The target was a two-component sensor histidine kinase from Halalkalibacter akibai, and its sequence here may cover just one domain of the protein.

Target sequence: MSRMLELLGKMLRIGLSKGDSIITIEKELTYLDYYMRIQKIQLEDRFEFKIDSPKELEHYYIPKLTLQPFVENAVIHGFQDGRKGKVTISVQEEANHLIIKVIDNGIGFNTLTPSKNKLHTGGYGIRNVIERLDVYFGKETSVNVMNREEGGIMVLIRIPKVKEQSGIQHTTA

The starting binder was a nanobody of 115 residues: EVQLVESGGGLVQAGESLRLSCAASGSDSPINWMGWYRQPPGKQREGVAAIEGRILFIYAESVKGRFAISKANAKNTVYLQMNSLRPEDTAVYYCKVNDKGVDYWGQGTQVTVSS

The two are predicted to dock like this:
Amino acid sequence: MSRMLELLGKMLRIGLSKGDSIITIEKELTYLDYYMRIQKIQLEDRFEFKIDSPKELEHYYIPKLTLQPFVENAVIHGFQDGRKGKVTISVQEEANHLIIKVIDNGIGFNTLTPSKNKLHTGGYGIRNVIERLDVYFGKETSVNVMNREEGGIMVLIRIPKVKEQSGIQHTTA
Amino acid sequence: EVQLVESGGGLVQAGESLRLSCAASGSDSPINWMGWYRQPPGKQREGVAAIEGRILFIYAESVKGRFAISKANAKNTVYLQMNSLRPEDTAVYYCKVNDKGVDYWGQGTQVTVSS
């Protein structure tokens, strides 16, 4: 209980930060690490989490809580089939962009009924992130979603590299 | 009523490319969700790719990396670029859009990939 409250407190500090809505990838991944530790406590090792992020990429900036709705969605849907859940976050670079993947091993989605897919039923969190990314970066960003052959979903987020907190404005594009 | 006109299908050899187009008319506003489905011979219709807004792309695993969906908002037209085609990509391809909560389907265009 006190360990959970401590983790929740650390998450709230990052999520409620009063500064700009732009943070380092390091801080975003730290927030996600706390979230995943809470889930591991509640799920009693029935859920495995991995973050694969080179340290040299963690100094770039992204809008706050860009990854969080995708990770939450992966946990919610990745566990519901009764097997041991696994969520992996990886960060890679491609020229002037970062490639961030959120991968789960859960129940995929049925592309024949898109209104029942995670993206539509993922609620306002994912839609809000998509809208924010579009406003910040426009065509310099994309989000690609697919079922994996091994089972589960991969979300691939492509965003431009931003080196400084003030670099996400229309004058820096 | 939204009306859909599909084009770009045909017969090609394995490894070649095709580009499908689907033009939507009859809507007063840009259509936000547009996608492609296919029905292989003797099988159920399956989703291939979809685009929502400007930056959200959804792909069937079997076509990721080979197919690319895009749209021209000024023309309410969605495209499917199909590269490295395989015989198993043979199907009738259908355009689908969702406009104001209503789904509209095209009539389909045949794509045949010979070995």

Residues are numbered sequentially along each chain, without an antibody numbering scheme. Every structure and outcome here was computed, and none was measured in an assay.

The site combined a helix bearing Arg127, Ile130 and Asp134, a strand from Ser142 to Met146, and a loop around Leu112 and Pro114. At the start, the nanobody's CDR2 lay against the helix and paired backbone to backbone with the strand, while its Trp33 and Tyr37 met the loop. Each round changed the best design so far, called the template, and was compared with it.

## Round 1: R54K

We began with R54K in CDR2, where the binder's arginine rested against Asp134 on the target helix. The variant ranked worse, and the template stayed. No reliable pose emerged, so there were no new contacts to inspect. Lysine keeps the positive charge, which suggests that arginine's reach or its broad, flat tip also mattered.

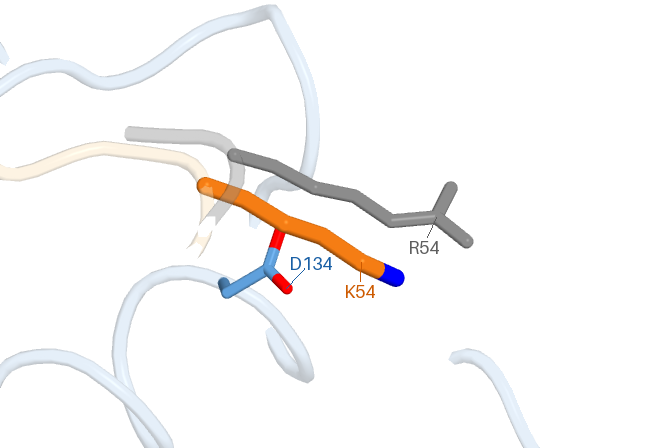
R54K beside Asp134, with the old side chain in gray, the new one in orange and target residues in blue. Throughout, dashed lines are the polar contacts of just the one model drawn; the text follows the consensus of the predictions, so the two can differ.

## Round 2: I58F

The binder's Ile58, also in CDR2, touched the target's Phe109 and Leu119. Changing it to phenylalanine gave a predicted gain, and this became the template. The ring kept Phe109 and traded Leu119 for Val145 on the strand. A broad aromatic face probably suited the hydrophobic space between loop and strand.

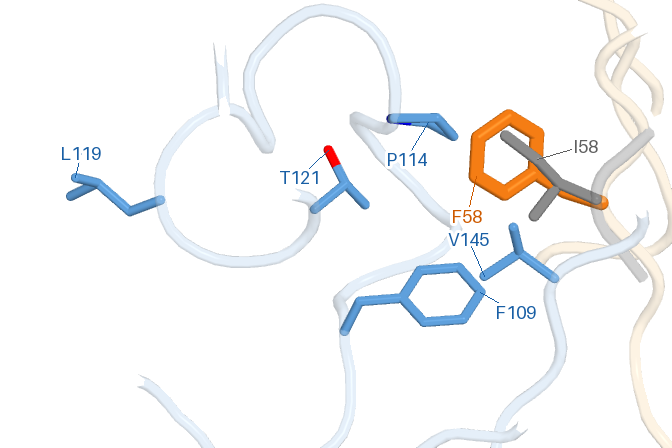
I58F with the target's Phe109, Leu119 and Val145.

## Round 3: R54G

In this template, the binder's Arg54 both leaned on the target's Asp134 and formed a salt bridge with it. R54G was predicted to diminish binding and was dropped. Glycine made no lasting contact with the target, so the likely cost was the loss of arginine's charge pairing and packing together.

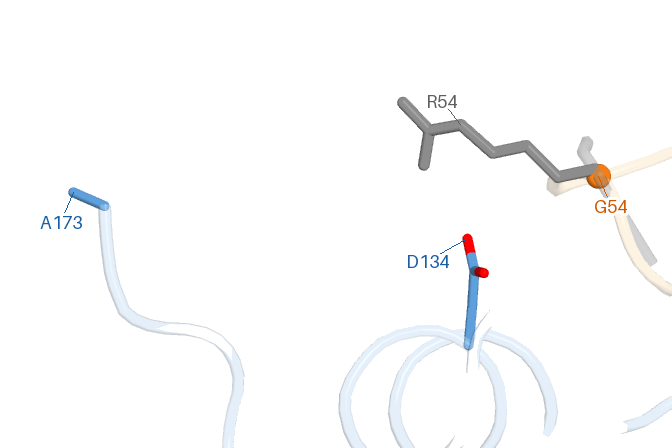
R54G near the target's Asp134.

## Round 4: N98L

N98L changed a CDR3 asparagine that had no consistent contact with the target. It ranked better and was carried forward. Leucine settled against the target's Pro114, plausibly giving that nonpolar ring a better partner than an amide.

Nearby contacts rearranged too. The binder's Trp33 gained a hydrogen bond to the backbone of the target's Leu112, and its Ala50 met that same leucine. Its Tyr37 let go of Leu112 and hydrogen-bonded to the target's Thr113.

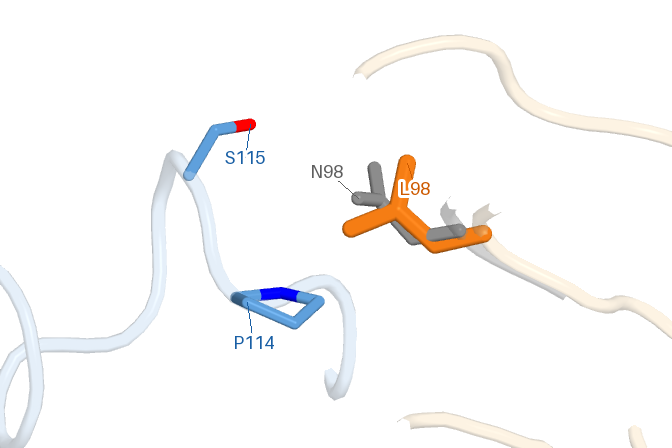
N98L with the target's Pro114 and Ser115.

## Round 5: L56Y/K96G

Two changes came together in L56Y/K96G. The binder's Leu56 in CDR2 had nestled against the target's Ile130 and Val143, and its Lys96 in CDR3 had hydrogen-bonded to Thr113. The result was a large predicted loss, and neither was kept. The complex could not be modelled with confidence. Tyrosine may have fitted poorly between helix and strand, and glycine could not supply a side-chain hydrogen bond, but their effects could not be separated.

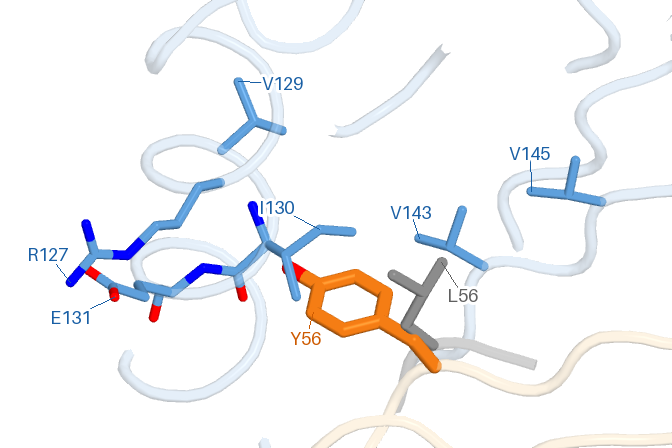
L56Y laid onto the earlier design's pose, with the target's Ile130, Val143 and Val145.

## Round 6: L56V

L56V changed only the leucine that touched the target's Ile130 and Val143. It ranked far worse, gave no dependable pose and was set aside. Valine is hydrophobic too, but it is shorter and branches closer to the backbone. The inference was that this spot needed a particular shape as well as a nonpolar surface.

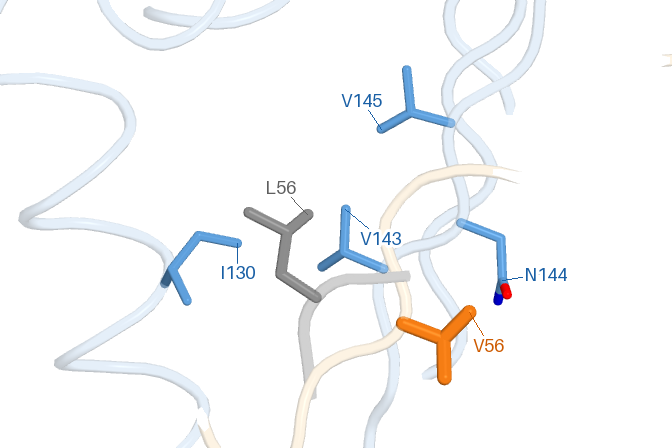
L56V laid onto the earlier design's pose, with the target's Ile130, Val143 and Val145.

## Round 7: I55M/F57Y

Next came I55M/F57Y in CDR2. The binder's Ile55 sat among the target's Ile130, Leu133, Asp134 and Thr141, with its backbone hydrogen-bonded to Val143. Its Phe57 lay over Ser142 and Asn144 and paired through its backbone with Val143 and Val145.

Together the changes were predicted to diminish binding sharply, and the template stood. No pose was trustworthy. A more flexible chain at 55 or an added hydroxyl at 57 might have unsettled the strand pairing, though neither was tested alone.

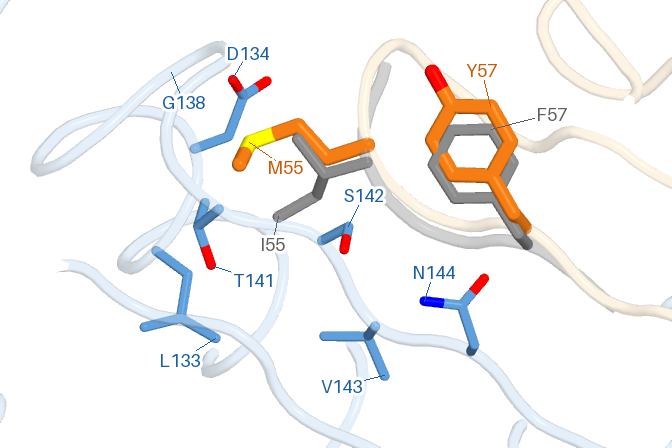
I55M/F57Y laid onto the earlier design's pose, with the target's Leu133, Asp134 and Thr141 to Asn144.

## Round 8: F58L

The binder's Phe58 now touched the target's Leu112, Leu119 and Val145. F58L brought a large predicted loss and was discarded. Leucine held on to Leu112 and Val145 but not Leu119.

Elsewhere, the binder's Phe57 lost the target's Asn144, Lys96 lost its bond to Thr113, and Leu98 left Pro114. A new hydrogen bond from the binder's Glu61 to the backbone of the target's Glu149 did not compensate. As in round 2, a ring seemed to fill this space better than an aliphatic chain.

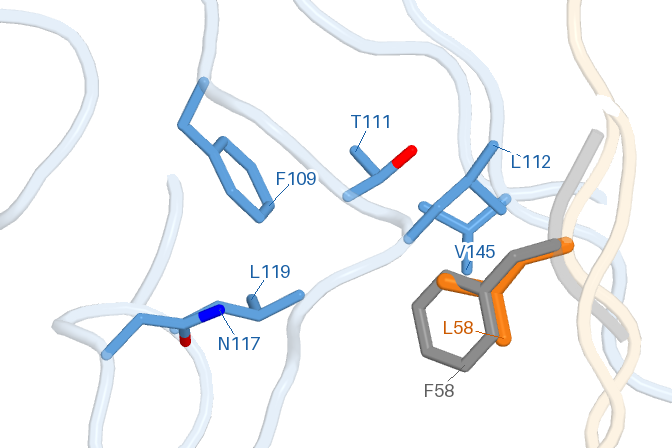
F58L with the target's Leu112, Leu119 and Val145.

## Round 9: I55N

I55N put an amide where the binder's isoleucine had met the target's Ile130, Leu133, Asp134 and Thr141. This design ranked far worse and went no further. Its pose remained uncertain. Asparagine is similar in size but polar, and probably could not reproduce isoleucine's close fit against the nonpolar part of the helix.

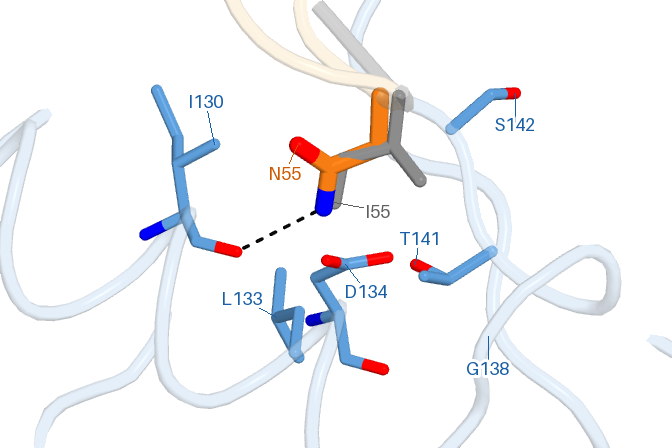
I55N with the target's Ile130, Leu133, Asp134 and Thr141.

## Round 10: I55L/F58M

I55L/F58M changed both that isoleucine, seated between helix and strand, and the phenylalanine touching the target's Leu112, Leu119 and Val145. The predicted loss was large, so the template was retained.

Leu55 kept the helix contacts and the backbone bond, but its side-chain contact moved from the target's Thr141 to Val143. Met58 lost Val145, and the binder's Arg54 picked up the target's Gly138. The missing ring fitted the earlier pattern at 58, but altered branching at 55 could also have contributed.

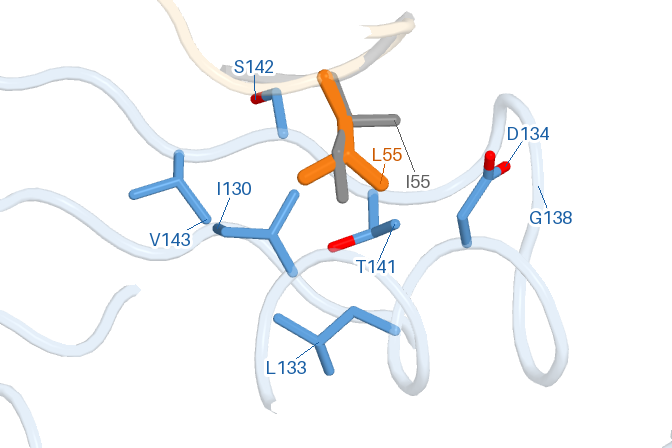
I55L with the target's Ile130, Leu133, Asp134, Thr141 and Val143.

## Round 11: R54Y/D103L

R54Y/D103L replaced the arginine salt-bridged to the target's Asp134 and a CDR3 aspartate that only grazed Thr113. The pair ranked far worse and was not adopted. No convincing pose was found. Losing arginine was a plausible cause, given rounds 1 and 3, although the part played by D103L remained unknown.

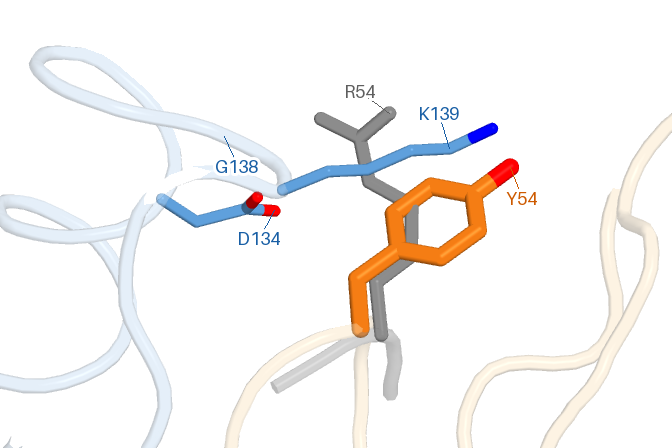
R54Y with the target's Asp134, Gly138 and Lys139.

## Round 12: E52R

E52R reversed the charge of a CDR2 glutamate that hydrogen-bonded to the target's His120. It was predicted to diminish binding greatly, and glutamate stayed.

The arginine touched Thr121 and bonded to the backbones of His120 and Thr121, but it also came close to the target's Arg127. The binder's Trp33 lost its hold on Leu112 and Tyr37 lost its bond to Thr113, although Tyr37 gained Leu112 and Lys96 gained Pro114. Repulsion between the arginines, along with the disturbed loop contacts, probably outweighed the new bonds.

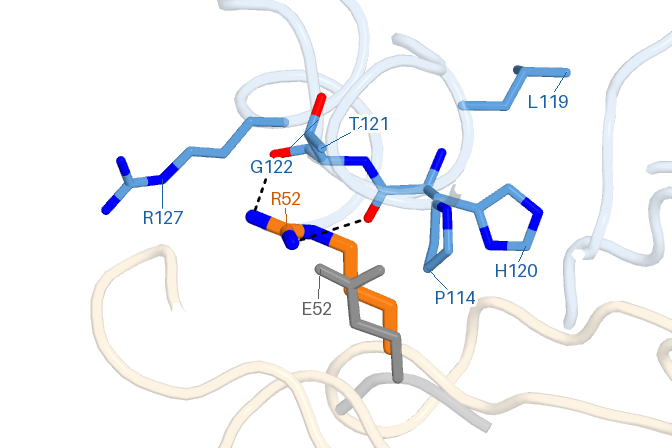
E52R with the target's His120, Thr121 and Arg127.

## Round 13: W33V

In CDR1, the binder's Trp33 lay against the target's Leu112 and Pro114 and hydrogen-bonded to the backbone of Leu112. With W33V, the design ranked far worse and was rejected. Valine made no stable target contact, and the pose shifted. The binder's Tyr37 and Lys96 both lost their bonds to Thr113, and Leu98 lost Pro114. The large indole had apparently helped seat this whole face against the loop.

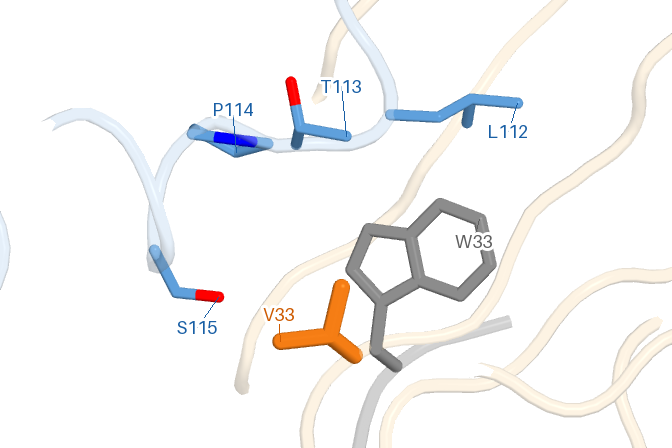
W33V with the target's Leu112, Thr113 and Pro114.

## Round 14: N32W

Next door in CDR1, the binder's Asn32 had no persistent partner on the target. N32W was predicted to boost binding and became the template. Tryptophan reached Arg127, Ile130 and Glu131 on the helix, where its ring could plausibly cover the isoleucine and the nonpolar stems of the charged residues.

The binder's Phe58 also regained the target's Phe109. The design advanced even though its Tyr59 lost a backbone bond to Val145, Glu61 left Glu149 and Leu98 left Pro114.

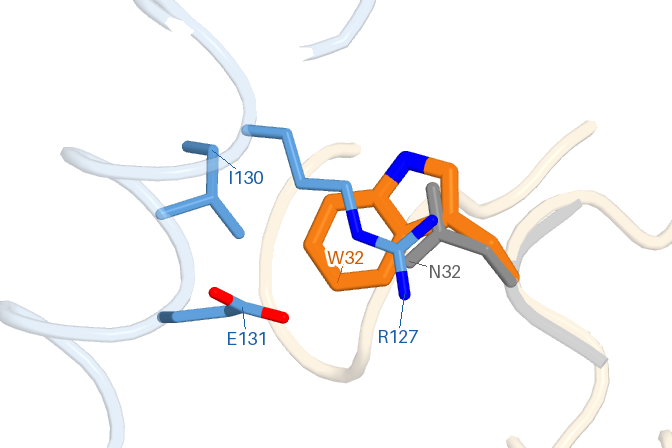
N32W with the target's Arg127, Ile130 and Glu131, the old binder laid onto the new pose.

## Round 15: L56D

L56D placed a carboxylate where the binder's leucine touched the target's Ile130 and Val143. A large predicted loss followed, and the template was unchanged. There was no credible pose to examine. Burying a charge among hydrophobic residues is costly, and aspartate also lacks leucine's reach, so both chemistry and fit were probably against it.

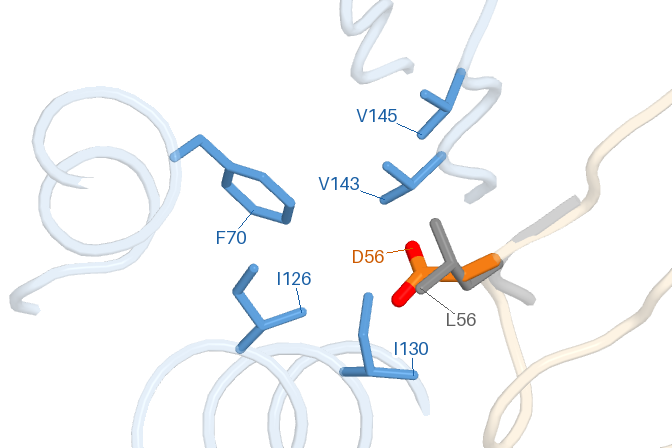
L56D laid onto the earlier design's pose, with the target's Ile126, Ile130, Val143 and Val145.

## Round 16: A50L/F58Y

A50L/F58Y changed two CDR2 residues: an alanine touching the target's Leu112 and the phenylalanine now touching Phe109 and Val145. The pair ranked better, and both changes were kept.

Leu50 stayed on Leu112, while Tyr58 kept Val145 and exchanged Phe109 for Thr111. The binder's Tyr37 gained the target's Pro114 as Trp33 lost it. Leucine may have filled more space, and tyrosine preserved the ring while offering a polar edge near threonine, but neither could be credited alone.

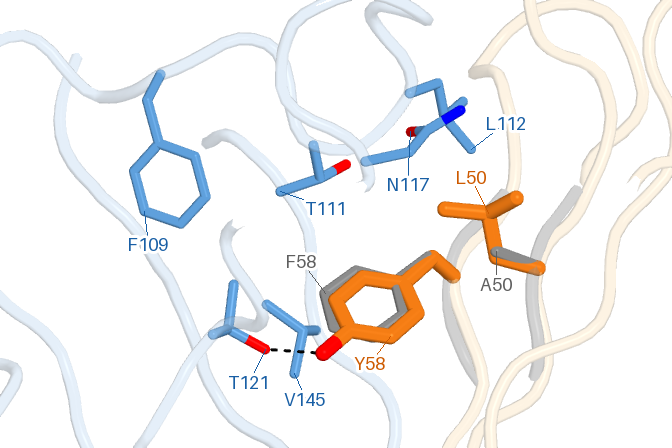
A50L/F58Y with the target's Phe109, Thr111, Leu112 and Val145.

## The design and its site

The best design overall came from round 16 and carried N32W/A50L/I58Y/N98L relative to the start. It ranked far better than the starting nanobody, and its interface was predicted with confidence.

Final sequence: EVQLVESGGGLVQAGESLRLSCAASGSDSPIWWMGWYRQPPGKQREGVALIEGRILFYYAESVKGRFAISKANAKNTVYLQMNSLRPEDTAVYYCKVLDKGVDYWGQGTQVTVSS

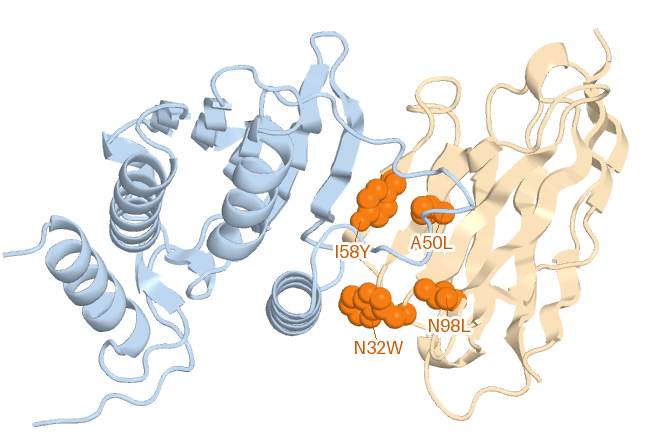
The whole final complex, with the target in pale blue, the binder in pale orange and side chains that differ from the start as orange spheres.

What did this target want from a binder? The predictions favored a CDR2 paired through the backbones of Ile55 and Phe57 with the target's Val143 and Val145, with Ile55 and Leu56 fitted against the helix around Ile130. On that helix, they also favored arginine at binder position 54 for Asp134, and tryptophan at 32 across Arg127, Ile130 and Glu131.

Toward the target's loop, they favored an aromatic ring at binder position 58, glutamate at 52 beside His120, and leucine at 98, which ended up against Lys118. The binder's Leu50, Tyr37, Lys96 and Trp105 completed the contacts around Leu112 and Pro114. Tryptophan was preferred to valine at 33, although it had no steady target contact in the final model.

The predictions argued against polar or shorter replacements at binder positions 55 and 56, an aliphatic chain at 58, giving up Arg54, and a positive charge at 52 near the target's Arg127. They favored preserving the close fit of the CDR2 core and adding nonpolar surface around it.